Tuning a nanobody against a SWIM-type domain protein

The starting design is a nanobody (VHH) that lies across the strands of its target, a SWIM-type domain-containing protein from Sulfolobaceae.

Target sequence: MYPYLIGVSKNTYYFIVESERNPLESYLIRIVYDEKERVINYSCSCKGFAIRGKCKHISIARNKVKFINEKRV

Starting binder: QVQLQESGGGLVQAGGSLRLSCTTSGFDFDDYVMSWFRQAPGEEREFVGAIGRYDENPYYADSVKGRFTISRDNAKNTFYLQMNSLKTEDTAVYYCAAFRWDRLNRELYEYWGQGTQVTVSS

A model of the two together, with the target as the first chain:
Amino acid sequence: MYPYLIGVSKNTYYFIVESERNPLESYLIRIVYDEKERVINYSCSCKGFAIRGKCKHISIARNKVKFINEKRV
Amino acid sequence: QVQLQESGGGLVQAGGSLRLSCTTSGFDFDDYVMSWFRQAPGEEREFVGAIGRYDENPYYADSVKGRFTISRDNAKNTFYLQMNSLKTEDTAVYYCAAFRWDRLNRELYEYWGQGTQVTVSS
């Protein structure tokens, strides 16, 4: 499952990720960082996030942000 | 030739409504995630919302939830933003964007419109 970065605005990262079950479905992800690079808010358009307030898509996108930032060093 | 053209922008009083349209051509509209972004003077471009290729559940930034509605009409290759209860902080250039990706190469393809000005006066 691969997160596609579609935008960065200030301290907020936006991704698209495909559904594992159906590659024709996709989910939109938002991750907000503070000035100390800590996550202060996040959301995903998947059903699991709507029900439980968390999902694996968020974890995948957070790891992608870390990878992007490490490559800049 | 790919084209995205926004229309429907203008001047409106706070509390009012506007409807933006994004008319597209030159690509397979049904295959793209469609999104609205906006940019106020001196600010970075801000995500407003998006709607998936086959999912009619739009996704919104917190600042516009409950006031803005995103929809798409695949038969007309047209994407919409209904803006209600407008505030002065909604003043910005609004951009339509289309996103598609290639699973094999892990590449993102993106197209952007030229933008339409929305001005909300008090």

Numbering runs sequentially along each chain, without an antibody scheme. The binder's V33 in CDR1 rests on target I16, and its A50 and Y59 in CDR2 cover target L28. CDR3 reaches target Y2, Y4, I6 and E18, while framework F47 meets target Y14. All structures and outcomes here are computed predictions, not laboratory measurements. Each variant is compared with the baseline, the best design so far.

Problem: Do V33->H, R53->K and W101->I disrupt association with the target?

Solution: Yes, predicted association weakens. W101 spans target Y4, I16, E18 and S26, and isoleucine cannot keep its hydrogen bond to E18. V33's packing and R53's bonds to the target backbone at P23 and L24 are also at stake. With no reliable pose, the cause stays open.

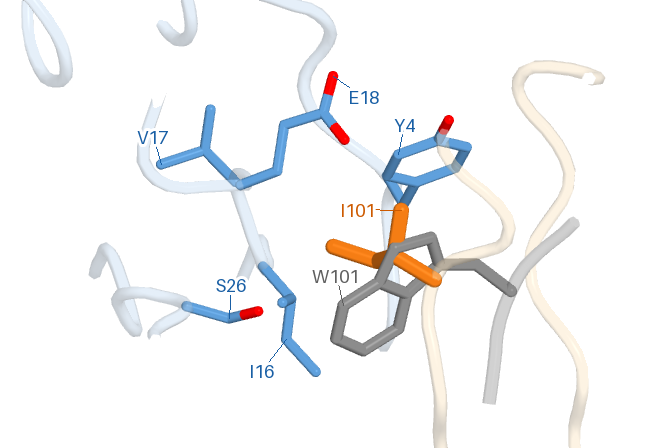
W101->I beside target Y4, I16 and E18, with the old side chain gray, the new one orange and the target blue. Throughout, dashed lines are the polar contacts of just the one model drawn; the text follows the consensus of the predictions, so the two can differ.

Problem: Do Y59->Q, R106->W and L108->F make a better or a worse binder?

Solution: A worse one, by prediction. Glutamine removes the ring lying on target L28, R30, S43 and S45, while new rings replace the side chains touching target Y2 and I6. The variant cannot be placed confidently, and any of the three could be responsible.

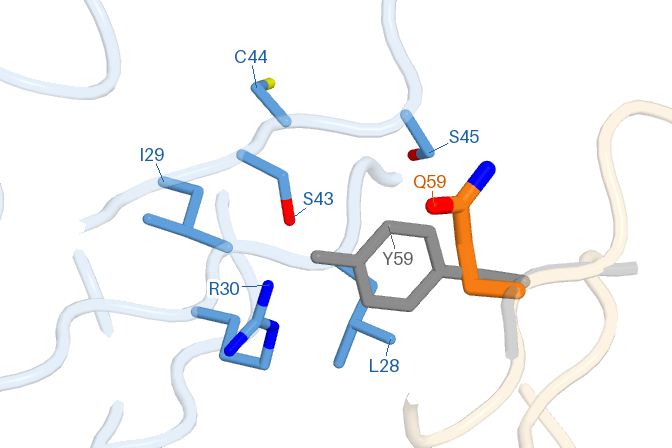
Y59->Q with target L28, R30, S43 and S45.

Problem: Is E107->R neutral for binding?

Solution: No, it is predicted to be very detrimental. E107 in CDR3 only grazes target Y4, yet reversing its charge leaves the pose uncertain. The contacts do not explain why.

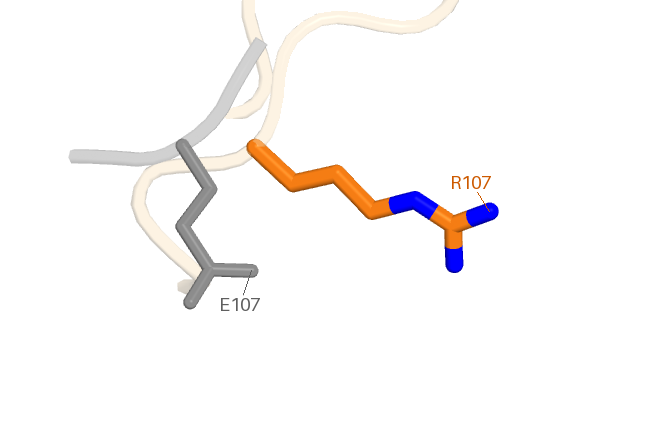
E107->R, with no target residue close enough to draw.

Problem: Will the variant with Y54->E, R106->L and L108->F bind worse?

Solution: Yes, far worse in the model. The original residues lean on target L24, Y2 and I6, respectively. A charge beside leucine may be unwelcome, but no dependable pose supports that guess.

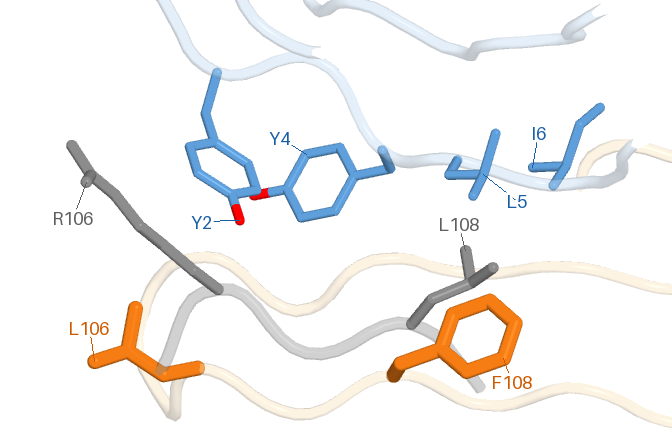
L108->F and R106->L laid onto the earlier pose, near target Y2, Y4 and I6.

Problem: Do V33->Y, A50->L and Y59->W disrupt association?

Solution: No, predicted association improves greatly, and all three enter the baseline. Y33 keeps target I16 and adds a hydrogen bond to S26. L50 reaches target I6, and W59 spreads over I6, Y14, L28, I29 and R30. The pose shifts, bringing framework F37 and E46 onto target G7 and S9. Larger side chains plausibly cover this hydrophobic face better, though the credit cannot yet be divided.

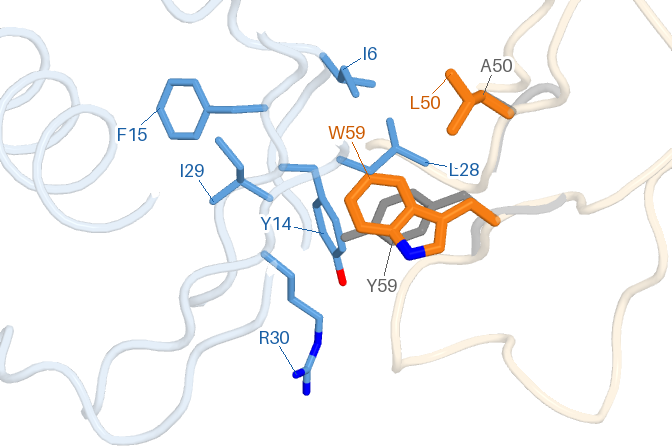
Y59->W and A50->L near target I6, Y14 and L28, with the old binder laid onto the new pose.

Problem: On this baseline, does E107->R make a better or a worse binder?

Solution: A much worse one, as computed. E107 has no lasting target contact here and the variant has no trustworthy pose, so the drop is again unexplained.

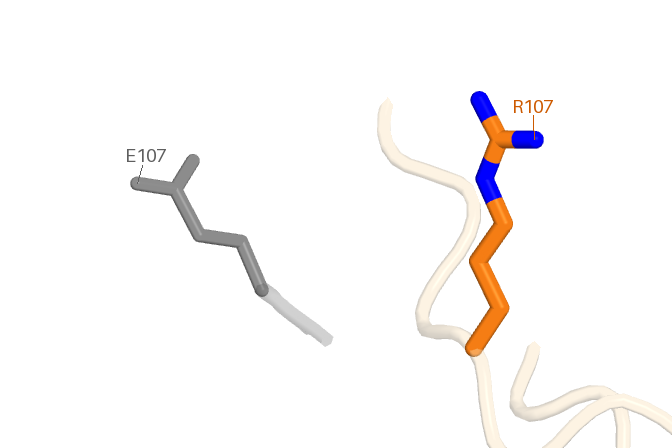
E107->R laid onto the earlier pose, with no target residue in drawing range.

Problem: Are L104->Y, L108->F and Y109->L neutral together?

Solution: No, predicted binding suffers badly and the pose becomes unclear. L104 only brushes target Y4, but L108 sits on Y4 and I6, and Y109 both touches I6 and bonds to its backbone. Disturbing that pair seems the likelier cause.

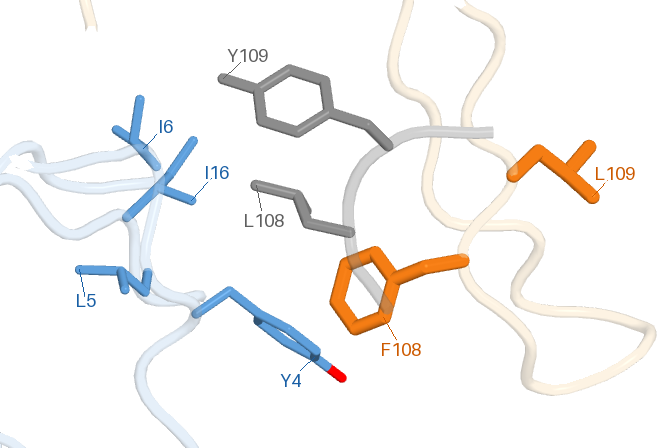
L108->F and Y109->L laid onto the earlier pose, near target Y4 and I6.

Problem: Will the variant with L108->F alone bind worse?

Solution: Yes, it is expected to bind far worse. No convincing pose emerges, but a rigid ring may not fit where leucine nestles against target Y4 and I6. This change may also have hurt the earlier combinations containing it.

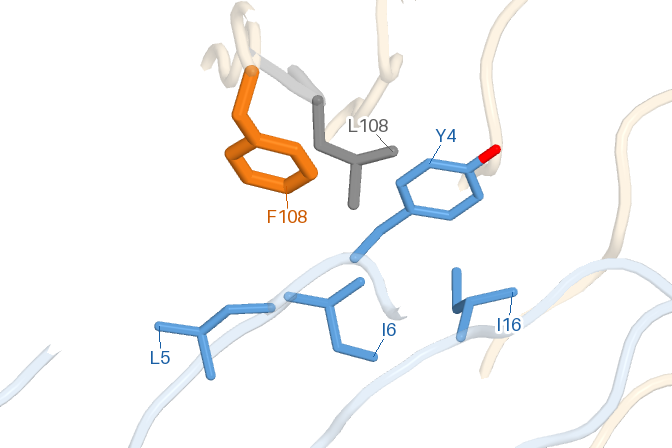
L108->F with target Y4, L5, I6 and I16.

Problem: Does Y33->L disrupt association?

Solution: Yes, severely in the prediction. Leucine still touches target I16 but loses the hydrogen bond to S26, and framework F47 slips off target I6 and G7. Hydrophobic contact alone seems insufficient: tyrosine's reach and hydroxyl probably matter.

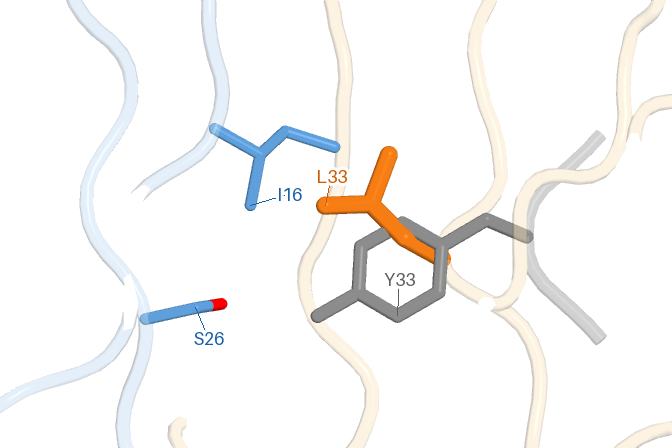
Y33->L with target I16 and S26.

Problem: Do Y33->T, W101->K and L108->V make a better or a worse binder?

Solution: A far worse predicted binder, with no reliable pose. Threonine is probably too short to reach target S26, lysine replaces a broad ring over Y4 and I16, and valine offers I6 less surface. Their effects cannot be separated.

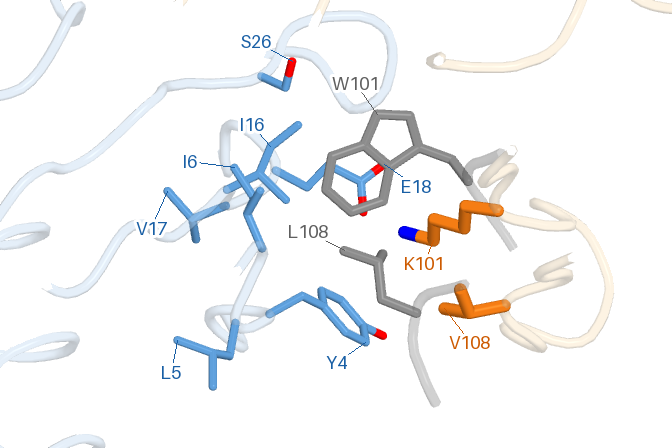
W101->K and L108->V laid onto the earlier pose, near target Y4, I6, I16 and E18.

Problem: Is W101->P neutral for binding?

Solution: No, it is predicted to help, and it joins the baseline. Tryptophan covers target Y4, I16, V17 and E18, whereas proline keeps only Y4. However, target E18 gains a hydrogen bond from Y33 and a salt bridge from R53. Removing the bulky ring apparently opens E18 to these polar partners.

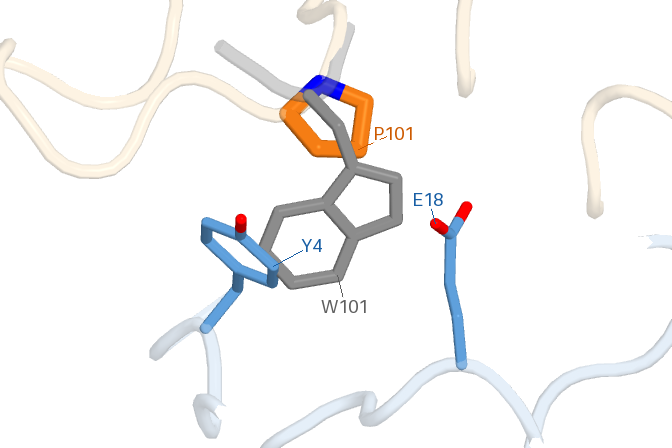
W101->P near target Y4 and E18, with the old binder laid onto the new pose.

Problem: Will the variant with W59->Y, D102->I and Y109->W bind worse?

Solution: Yes, predicted binding falls sharply. Y59 keeps target L28 and S45 and even adds hydrogen bonds, W109 retains the hold on target I6, and position 102 still skims Y4. Those contacts do not explain the fall, though framework F37 and F47 do lose their packing on target G7 and V8.

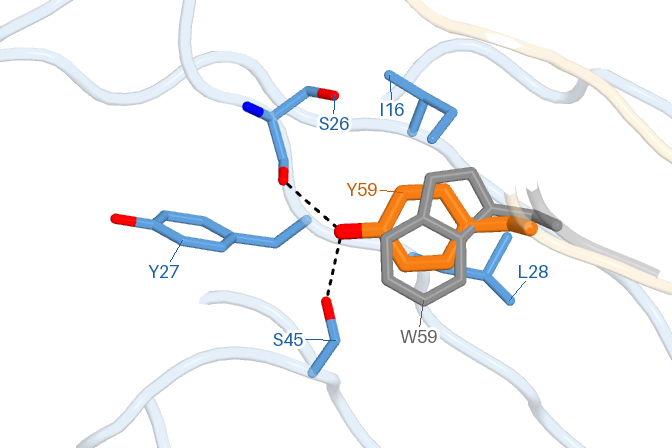
W59->Y with target I16, S26, L28 and S45.

Problem: Do L50->A, D55->S and W59->Y disrupt association?

Solution: Yes, modelled association is much weaker. A50 leaves target I6, S55 drops aspartate's hydrogen bonds to target S26, and Y59 moves toward R30 and S43. As the pose shifts, Y33 loses its bond to target E18 and E46 its salt bridge to K10. Shrinking three CDR2 residues at once may unseat the binder.

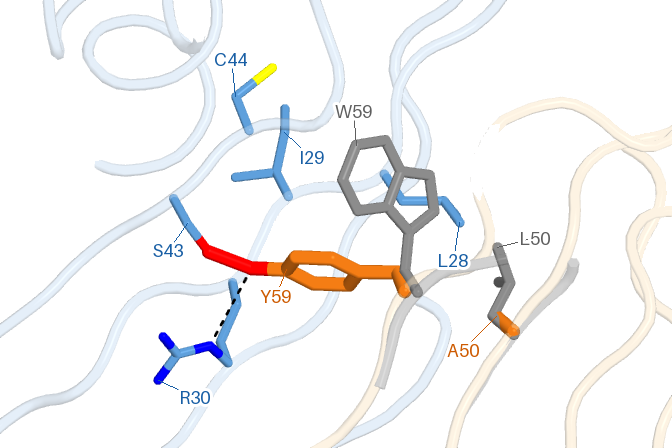
W59->Y and L50->A near target L28, R30 and S43, with the old binder laid onto the new pose.

Problem: Does D102->S make a better or a worse binder?

Solution: Neither; predicted binding stays comparable and the baseline stands. Both side chains merely graze target Y4, so little seems to depend on the choice.

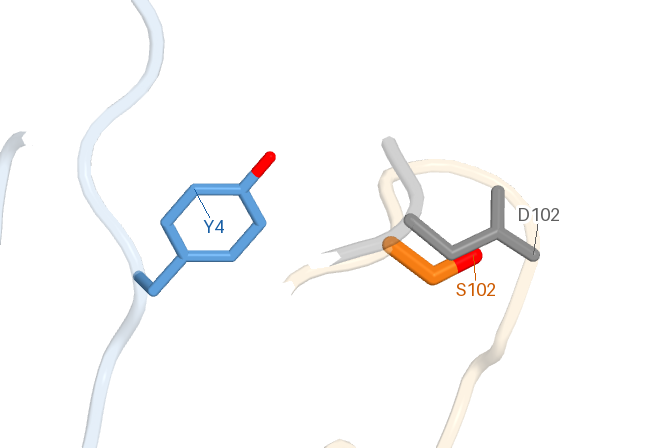
D102->S with target Y4.

Problem: Are L50->A, D102->S and E107->R neutral together?

Solution: No, they benefit predicted binding, and all three are carried forward. R107 forms a salt bridge with target E70, where glutamate had no steady partner. A50 eases off target I6, S102 stays marginal, and Y33 regains its bond to target S26. The bridge is a tempting explanation, but it is not isolated, and E107->R alone hurts both earlier baselines. Its value probably depends on the surrounding residues.

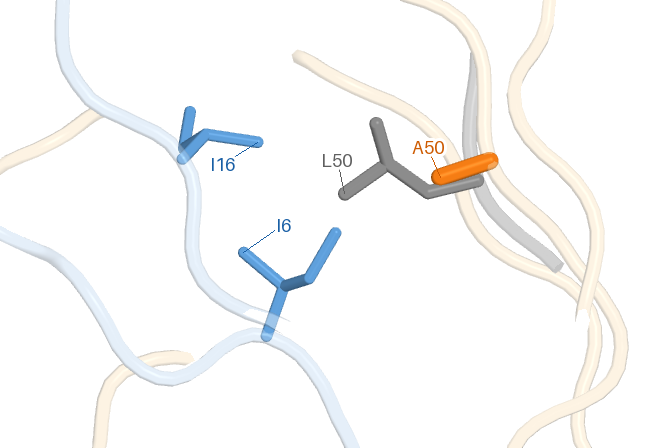
L50->A with target I6 and I16.

Problem: Will the Y54->F variant bind worse?

Solution: No, about equally in the model, so the change is not kept. Phenylalanine settles against target L24 where tyrosine had no stable contact, but that loop contact apparently adds little.

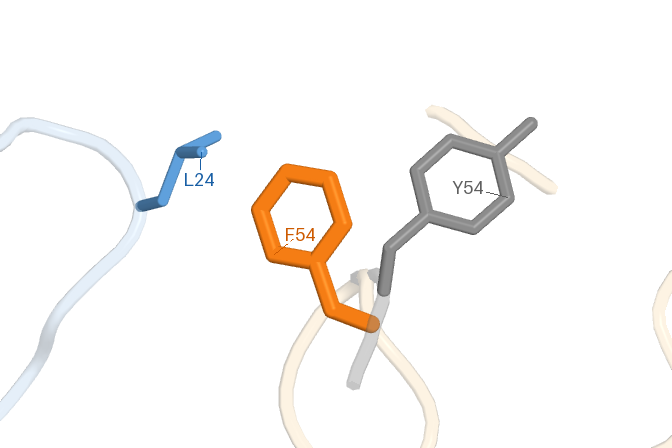
Y54->F with target L24.

Problem: Do P101->M, R103->N and L108->M disrupt association?

Solution: Yes, predicted association drops steeply. All three original residues touch target Y4, and they also reach E18, Y2 and I6, respectively. Losing proline's stiffness might loosen CDR3, but the pose is too uncertain to say.

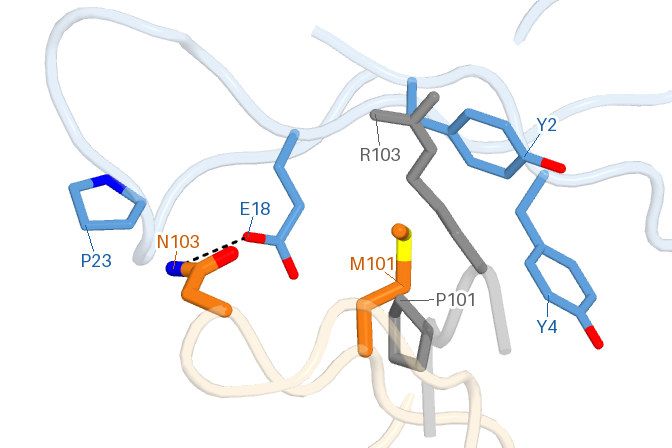
P101->M and R103->N with target Y2, Y4, E18 and P23.

Problem: Is D28->N neutral for binding?

Solution: Yes, it is computed to be neutral, and the baseline keeps D28. Neither side chain at this CDR1 position makes steady contact with the target.

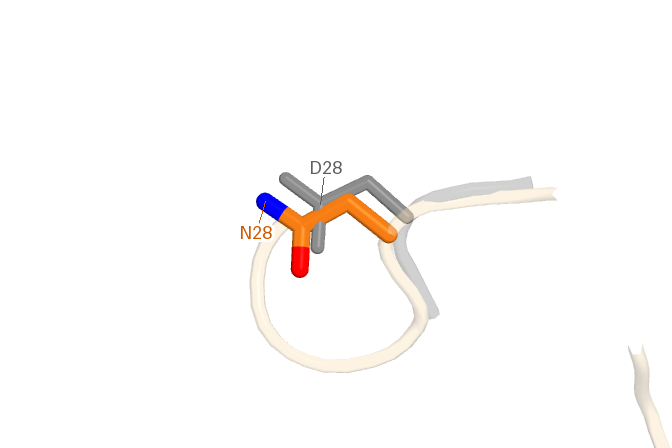
D28->N, with no target residue near enough to show.

Problem: Are Y33->E, W59->L and R103->F neutral together?

Solution: No, predicted binding is much poorer. Glutamate could repel target E18, which Y33 bonds to, and leucine offers less cover for target I16, S26 and L28. R103's contacts with target Y2 and Y4 are also at risk. Without a credible pose, these remain inferences.

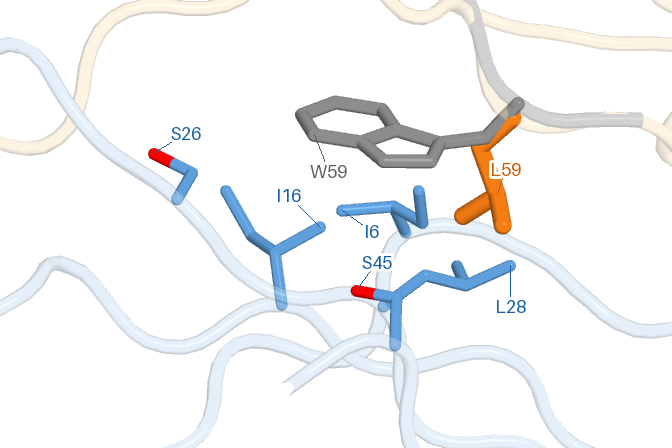
W59->L laid onto the earlier pose, near target I16, S26 and L28.

The best design overall carries V33->Y, Y59->W, W101->P, D102->S and E107->R, with position 50 back at alanine. Its interface is modelled confidently, and it is predicted to bind far better than the start.

Final binder: QVQLQESGGGLVQAGGSLRLSCTTSGFDFDDYYMSWFRQAPGEEREFVGAIGRYDENPWYADSVKGRFTISRDNAKNTFYLQMNSLKTEDTAVYYCAAFRPSRLNRRLYEYWGQGTQVTVSS

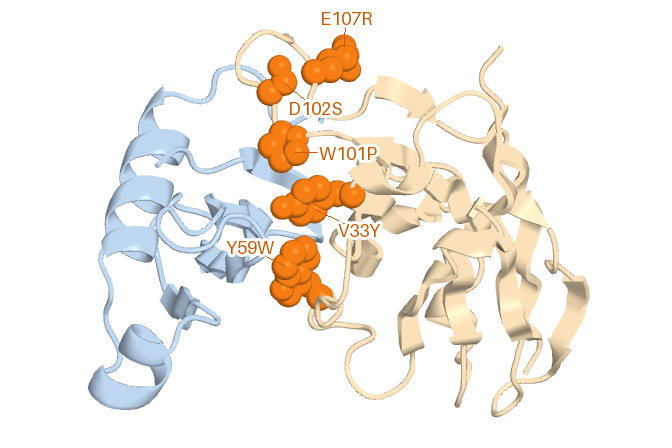
The final complex, with the target pale blue, the binder pale orange and side chains that differ from the start as orange spheres.

The predictions favor a binder that covers the target's hydrophobic strand residues and pairs with the polar groups beside them. The clearest preferences are tyrosine at binder position 33, touching target I16 and bonding to E18 and S26; leucine at 108, against target Y4 and I6; and compact proline at 101, which seems to let R53 reach target E18. Tryptophan at 59, tyrosine at 109 and arginine at 107 have support only from combined changes. Framework F37, E46, F47 and D62 complete the interface along target G7 to K10, Y14 and R30.

The predictions argue against phenylalanine at 108, leucine at 33, and arginine at 107 without its accompanying changes. Every combination that shrinks W59 also fares badly, while modest swaps at binder positions 28, 54 and 102 make little difference.